# Minibinder mutations against a polymerase nucleotidyl transferase domain-containing protein

Target sequence: MIKPKKIKVIIKRISEKIQREYRPQKIILFGSYAWGKPGRYSDIDLFIIKKTKARHIDRSIEIRKILTKENGMVGLDPIVYTPDETDHRLRIGDDFIRKIMAKGMVLYG

Starting binder: NVEEIIRVFSRTEGYQLTLNYLMKLIKKASAAYVEYRARKKIRSPLKKLAESGKVDPEGVELAVEVLAAELIKKAEEIVKKQ

Folding the sequences together gives this model.
């Protein structure tokens, strides 16, 4: 298991680099590191709100290119929605997006 | 080559295991969650194939997106026939 103090440093570094190089509107930590019991190999799950015309398929690839070394050996799973996409999912009652917005840990925005 | 990565994965047990998992999940979960879980179920075995040299690592993330869409659509079609 990565020590709790070290994982917090890694998450902070990741958030800061995304802020600087991708310029999103919001970054939310969710999943085991936010509301669960992280295990030895748990991924860092990030929900990122970014106004963009890029296709869904290209967004996560762009984040991974920015984060070539910051996550060390910890897995990273970014999800990127636009503000409009996020608002739409909330309006139609998407339980997953609702949980992220309600219980996730806001890292930026 | 993304097509080659998809072809290799489709011949593994991981393909059918993922399909069966998604068939159960789409009955209970939102579309966003299904997409999230599909990507995780596909990415792990593809990363292992890339680490062992069986597929090109450069195309893995694109292959994950394409496979997730394909398998979700296939799972939905099968569940509708039940």
């Amino acid at each position: 298991m990565i020590k709790p103090k070290k994982i917090k440093v890694i998450i902070k570094r990741i958030s800061e680099k995304i802020q600087r190089e991708y310029r999103p509107q919001k970054i939310i930590l969710f999943g085991s590191y936010a509301w669960g019991k992280p295990g030895r190999y748990s991924d860092i799950d990030l929900f990122i709100i970014k106004k963009t015309k890029a296709r869904h398929i290209d967004r996560s690839i762009e984040i991974r290119k920015i984060l070539t070394k910051e996550n060390g050996m910890v897995g990273l799973d970014p999800i990127v929605y636009t503000p409009d996409e996020t608002d739409h999912r909330l309006r139609i009652g998407d339980d997953f997006i609702r949980k992220i917005m309600a219980k996730g840990m806001v890292l930026y925005g | 080559n993304v097509e080659e990565i998809i072809r290799v994965f489709s011949r593994t047990e991981g393909y059918q295991l993922t399909l069966n998992y998604l068939m159960k999940l789409i009955k209970k979960a939102s579309a966003a969650y299904v997409e999230y879980r599909a990507r995780k179920k596909i990415r792990s075995p593809l990363k292992k194939l890339a680490e062992s040299g069986k597929v090109d690592p450069e195309g893995v993330e694109l292959a994950v997106e394409v496979l997730a869409a394909e398998l979700i659509k296939k799972a939905e079609e099968i569940v509708k026939k039940q």

Every structure and effect reported here was predicted by computation, not measured.

## Helix 3 and the target's acidic patch

The first mutant, Tyr33Trp/Lys40Ala, was predicted to engage the target far less well than the starting binder. In helix 3 of the binder, Tyr33 had rested against target Phe96, and Lys40 had formed salt bridges with target Asp43, Asp45 and Asp77. The mutant could not be placed reliably on the target. Removing a positive charge from that acidic cluster was a plausible cause, though the bulkier ring at 33 may also have mattered. The starting binder remained the working design.

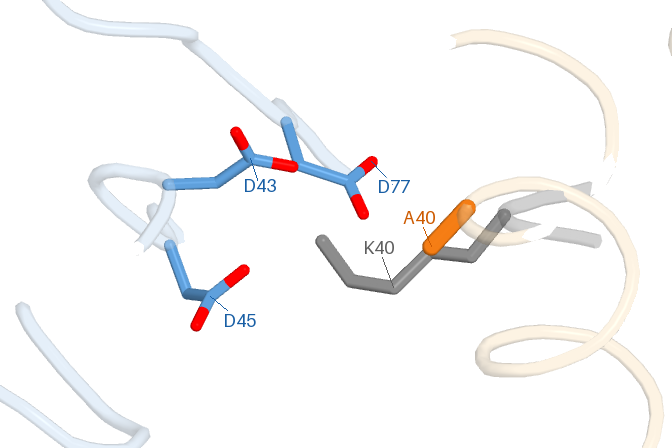
Lys40Ala beside target Asp43, Asp45 and Asp77, with the old side chain in gray, the new one in orange and target residues in blue. Here and below, any dashes link polar atoms that lie close in one sampled model; the text counts only contacts that most of the models share.

The modelled grip of Arg43Leu/Glu65Ala loosened, and the pair was dropped. Binder Arg43 had paired with target Asp77 despite lying near the like charge of target Arg64, whereas leucine found no lasting contact. In helix 4, Ala65 still touched target Ile57, as the glutamate had. The lost salt bridge seemed the likelier cause, but neither mutation was tested alone.

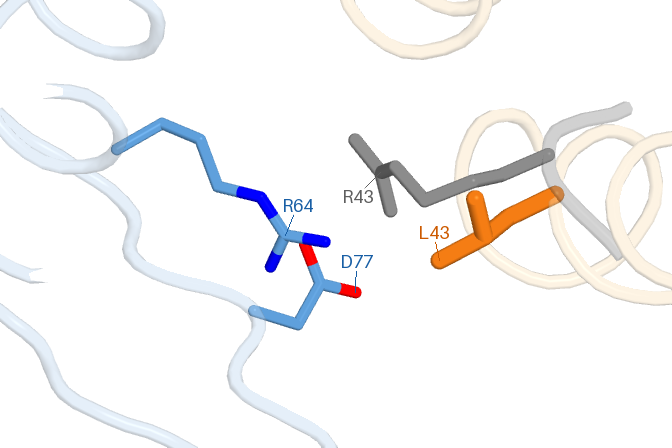
Arg43Leu with target Arg64 and Asp77.

Ser30Asn/Tyr33Val hurt predicted binding and was not kept. Ser30, in the binder loop before helix 3, had hydrogen-bonded to target Asp94, while Tyr33 had met target Phe96. No trustworthy pose emerged, so the new contacts were unknown. Valine may have been too short to replace the ring, or asparagine poorly shaped for the hydrogen bond.

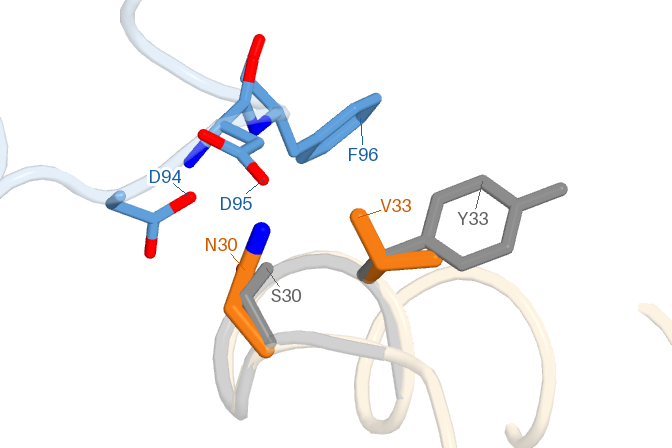
Ser30Asn/Tyr33Val laid onto the earlier pose, with target Asp94, Asp95 and Phe96.

## Helix 4 and the facing target helix

With Ala69Asp in place, the target was predicted to be engaged about as well as by the working design, which was retained. Neither side chain made a persistent contact from this helix 4 position, which probably explained why the added charge mattered little.

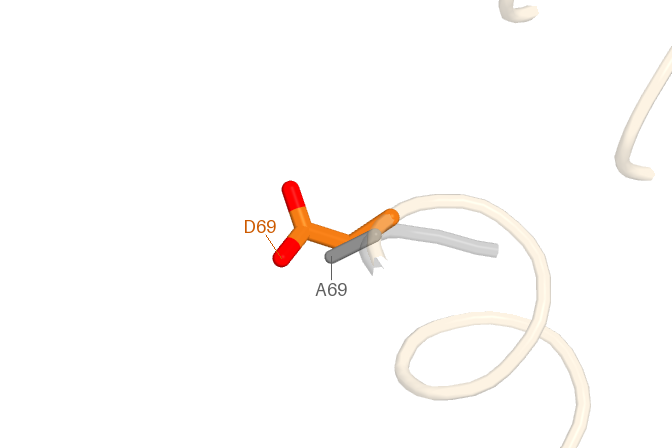
Ala69Asp, with no target residue near enough to draw.

The computed grip of Lys47Val/Leu62Met neither tightened nor loosened, and the working design stood. Binder position 47, in helix 3, had no stable partner before or after. Leu62 had lain against target Ile57, and methionine reached target Ile61 as well. A flexible hydrophobic chain apparently suited this nonpolar surface, but the extra contact brought no evident gain.

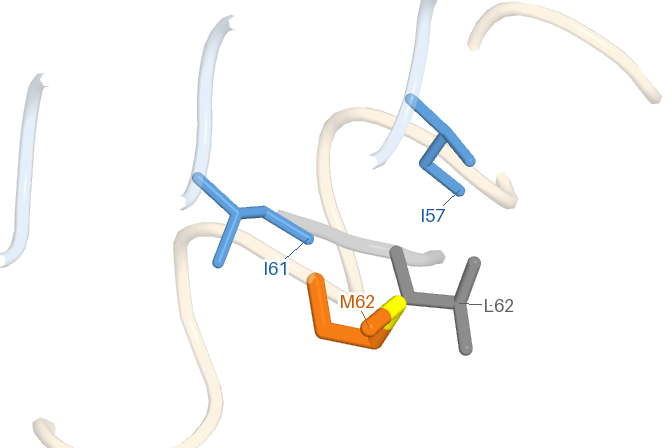
Leu62Met with target Ile57 and Ile61.

Glu61Lys/Leu62Ile weakened predicted binding and was set aside. Binder Glu61 had lain along target Arg64 in a salt bridge, but lysine only grazed that arginine. Ile62 lost the leucine's contact with target Ile57 and merely brushed target Ile61. Reversing the charge beside an arginine offered one explanation, and the poorer reach of a β-branched side chain another.

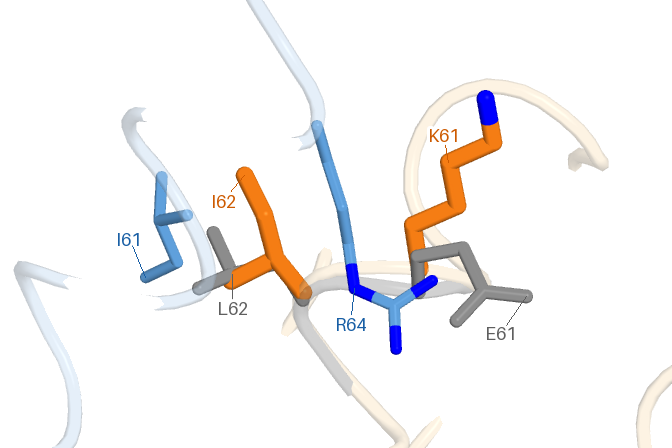
Glu61Lys/Leu62Ile with target Ile61 and Arg64, the old binder laid onto the new pose.

## The start of helix 3 and the target's strands

Tyr36Phe engaged the target about as well as the working design in the prediction, and was not adopted. Binder Tyr36 had nestled against target Phe30, Asp45, Ile79 and Phe96, with a hydrogen bond to that aspartate. Phenylalanine lost the bond, kept the packing and also touched target Asp77. This suggested that the ring mattered more than its hydroxyl.

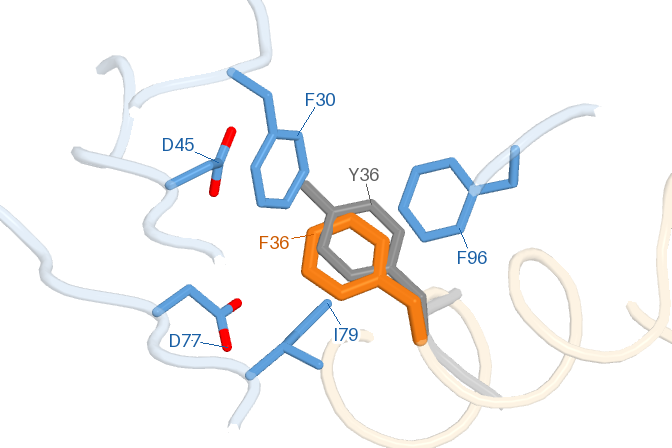
Tyr36Phe among target Phe30, Asp45, Asp77, Ile79 and Phe96.

The predicted grip of Ala32Glu/Tyr36His loosened greatly, and the mutant was discarded. Binder Ala32 had touched target Ile97, and Tyr36 had occupied its largely hydrophobic site, but the mutant had no dependable pose. Either a large charged group at 32 or a smaller, more polar ring at 36 could have disrupted this packing.

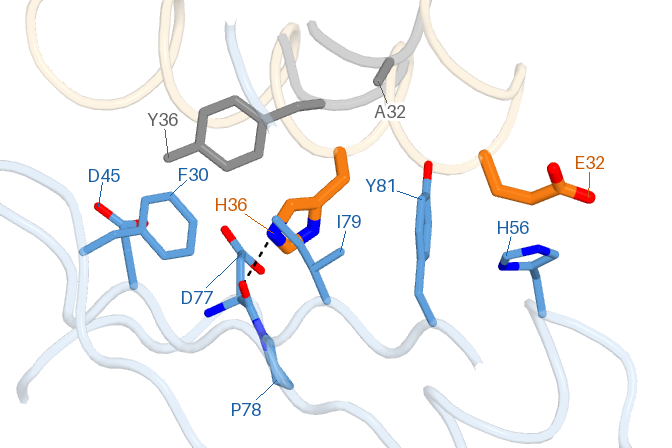
Ala32Glu/Tyr36His with target residues including Phe30, Asp45, His56, Ile79 and Tyr81.

Tyr36Trp/Ala69Asp helped predicted binding and became the working design. Trp36 kept the tyrosine's packing partners and its hydrogen bond to target Asp45, while the previously free position 69 now touched target Ile57. Elsewhere, binder Glu35 gained packing and a hydrogen bond with target His56, binder Glu65 left target Ile57, and binder Arg39 came near the like charge of target Arg64. Since Ala69Asp alone had been neutral, tryptophan probably drove the gain, offering a broader ring that still donated a hydrogen bond. A joint effect remained possible.

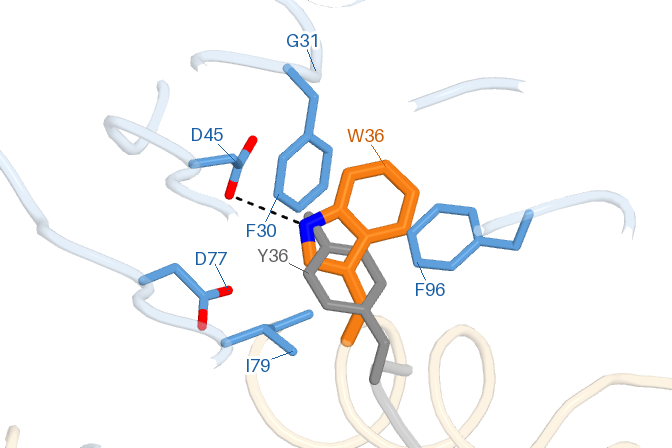
Tyr36Trp among target Phe30, Gly31, Asp45, Asp77, Ile79 and Phe96.

With Ala31Pro added, modelled engagement was far better, and this mutant became the working design. Binder Ala31 had only skimmed target Tyr81 and Arg89, whereas proline settled against that arginine. Target Ile79 exchanged its contact with binder Trp36 for one with Glu35, and binder Arg39 lost a salt bridge to target Asp77. These shifts hardly explained so large a gain. Proline often suits the first turn of a helix, so it may have steadied the start of helix 3.

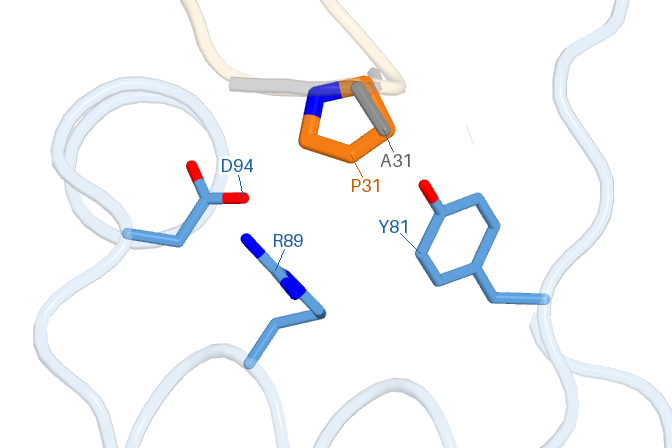
Ala31Pro with target Tyr81, Arg89 and Asp94.

## The contact helices and their surroundings

The computed grip of Arg43Ala/Leu62Pro loosened sharply, and neither mutation was kept. In the working design, Arg43 had formed salt bridges with target Asp43 and Asp77 and a hydrogen bond to the backbone of target Leu76, while Leu62 had leaned on target Ile61. Neither replacement held a contact. New salt bridges from binder Arg39 to target Asp77 and from binder Lys47 to target Asp43 did not compensate. Besides the loss of the arginine's network, a proline within helix 4 may have distorted the backbone.

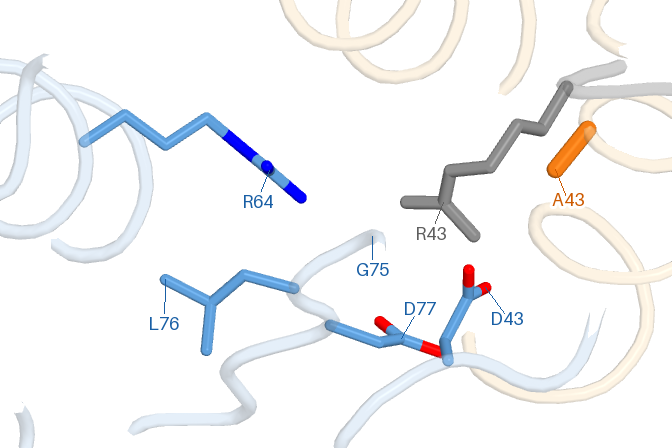
Arg43Ala with target Asp43, Arg64, Gly75, Leu76 and Asp77.

Met23Lys was neutral for predicted binding and was not carried forward. This position in binder helix 2 had no regular contact with the target as either residue. Binder Glu35 slipped off target Ile79 at no apparent cost.

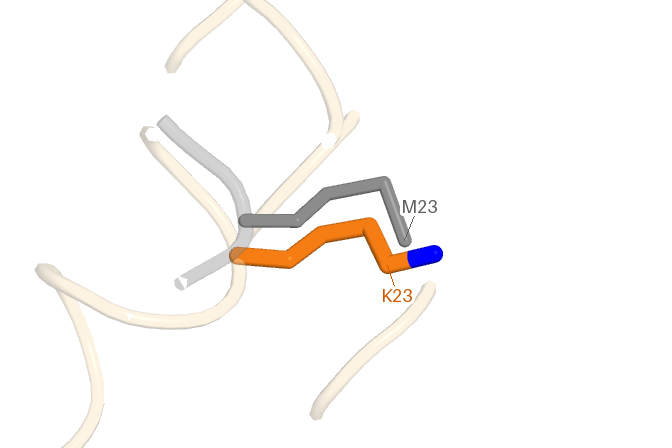
Met23Lys, with no target residue within drawing range.

With Gly59Asp, the target was expected to be engaged about as well as before, so the working design was unchanged. Neither glycine nor aspartate held on to the target from this helix 4 site, which presumably had room for a charged side chain.

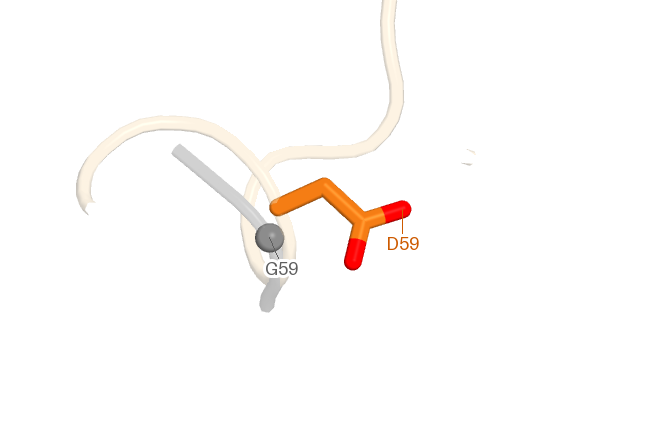
Gly59Asp, with no target residue close enough to show.

The modelled grip of Ala32Gly/Arg39Ile was much looser, and the pair was rejected. Binder Ala32 had fitted against target Tyr81 and Phe96, which glycine scarcely reached. Binder Arg39 had lain on target Asp77 and hydrogen-bonded to the backbone of target Pro78, whereas isoleucine made only glancing contact with target Arg64 and Asp77. Both positions lost packing, and glycine may also have destabilized helix 3, so the cost could not be assigned to either.

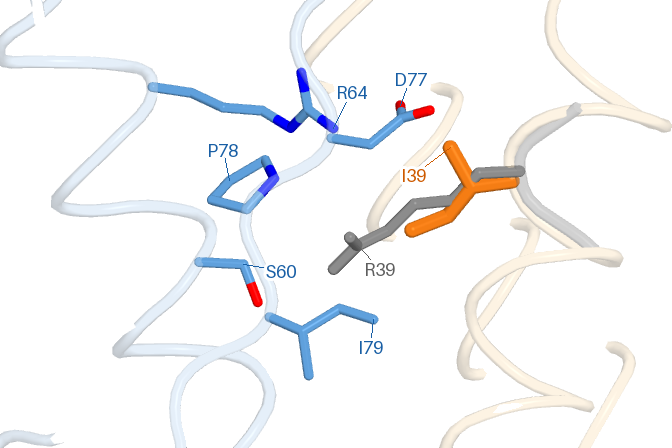
Arg39Ile with target Ser60, Arg64, Asp77, Pro78 and Ile79.

Thr18Val made little difference to predicted binding and was left out. Exchanging a hydroxyl for a methyl in binder helix 2 preserved the side chain's shape, and neither residue had a consistent partner on the target.

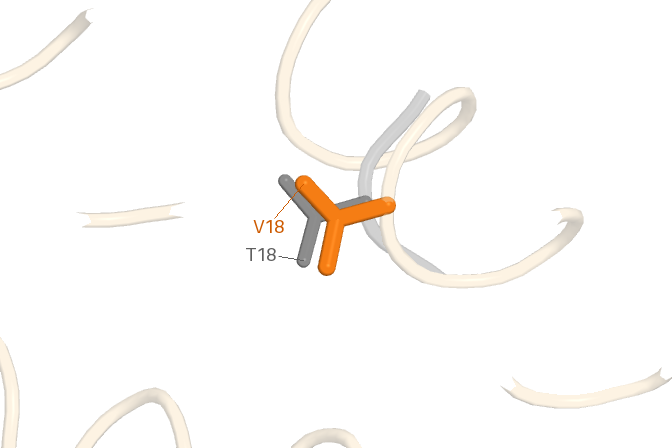
Thr18Val, with no target residue near enough to appear.

## The loop before helix 3

Ser30Arg/Lys47Gln was predicted to engage the target less well than the working design, which stayed in place. Binder Arg30 traded the serine's hydrogen bond with target Asp94 for packing, bonded to the backbone of target Gly93 and formed a salt bridge with target Asp95. It also brought positive charge close to target Arg89. Binder position 47 again lacked a stable contact, so the cost more likely arose at 30, where repulsion or the lost bond may have outweighed the new interactions.

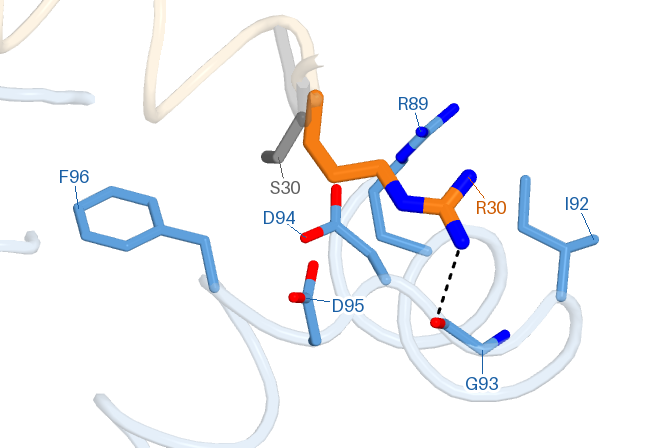
Ser30Arg with target residues including Arg89, Gly93, Asp94 and Asp95.

## Around target Ile61 and Arg64

The predicted grip of Leu62Glu/Asp69Glu slackened, and the mutant was dropped. Binder Glu62 lost the leucine's contact with target Ile61, while Glu69 touched target Ile57 as the aspartate had. Binder Arg39 regained its salt bridge to target Asp77, and binder Glu35 left target Ile79. Replacing a hydrophobic contact with a charge at 62 seemed the most likely cause.

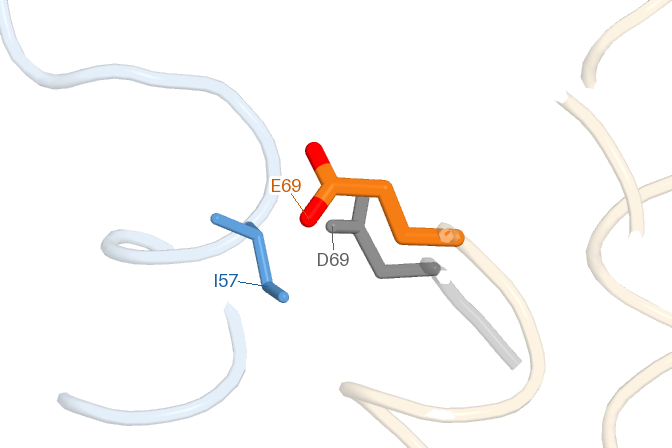
Asp69Glu with target Ile57.

Arg39Met/Glu65Ser improved computed binding and became the working design. Binder Met39 gave up the arginine's hydrogen bond to the backbone of target Pro78 but lay along target Asp77, Pro78 and Ile79, without placing a positive charge near target Arg64. Binder Ser65 lost the glutamate's hydrogen bond to target Ser60 and replaced its salt bridge to target Arg64 with a hydrogen bond. Binder Ala32 also gained contact with target Ile97, and Trp36 with target Asp77 and Ile79. Relief of repulsion may have helped, but isoleucine had also removed that charge, so methionine's longer, unbranched shape probably mattered too. The two mutations were not separated.

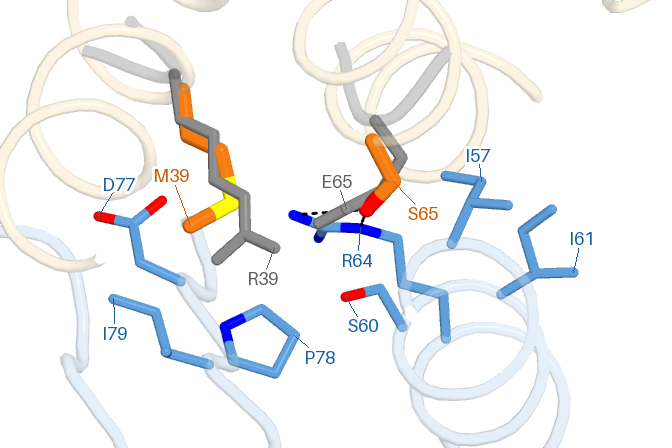
Arg39Met/Glu65Ser with target residues including Ser60, Arg64, Asp77, Pro78 and Ile79.

## The whole interface

The best design overall was Ala31Pro/Tyr36Trp/Arg39Met/Glu65Ser/Ala69Asp. It was predicted to bind far better than the starting binder, with a confidently modelled interface.

Final binder: NVEEIIRVFSRTEGYQLTLNYLMKLIKKASPAYVEWRAMKKIRSPLKKLAESGKVDPEGVELAVSVLADELIKKAEEIVKKQ

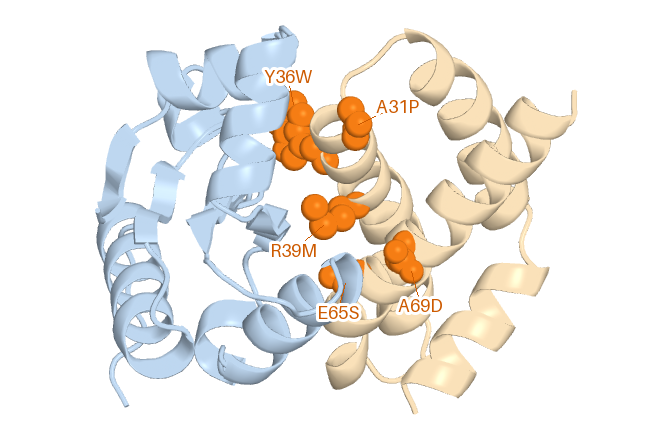
The final complex, with the target in pale blue, the binder in pale orange and side chains that differ from the start as orange spheres.

The predictions favored a binder whose helix 3 combined close packing with well-placed positive charge. Proline at 31, against target Arg89, gave the clearest single gain. Position 36 suited a large aromatic ring, preferably tryptophan, flanked by a small alanine at 32, tyrosine at 33 and methionine at 39. Lys40 and Arg43 matched the acidic patch of target Asp43, Asp45 and Asp77, while binder Ser30 and Glu35 hydrogen-bonded to target Asp94 and His56, respectively. On helix 4, the favored arrangement had Glu61 and Ser65 facing target Arg64, and leucine or methionine at 62 facing the target's isoleucines.

The predictions disfavored mutants that removed the positive charge at binder position 40 or 43, reversed the charge at 61, enlarged Ser30, replaced Ala32 or Tyr33, or placed histidine at 36, isoleucine at 39, or isoleucine, proline or glutamate at 62. All of these came from paired mutations, so each individual warning remained an inference. The substitutions at binder positions 18, 23 and 59, which lacked stable target contacts, made little predicted difference.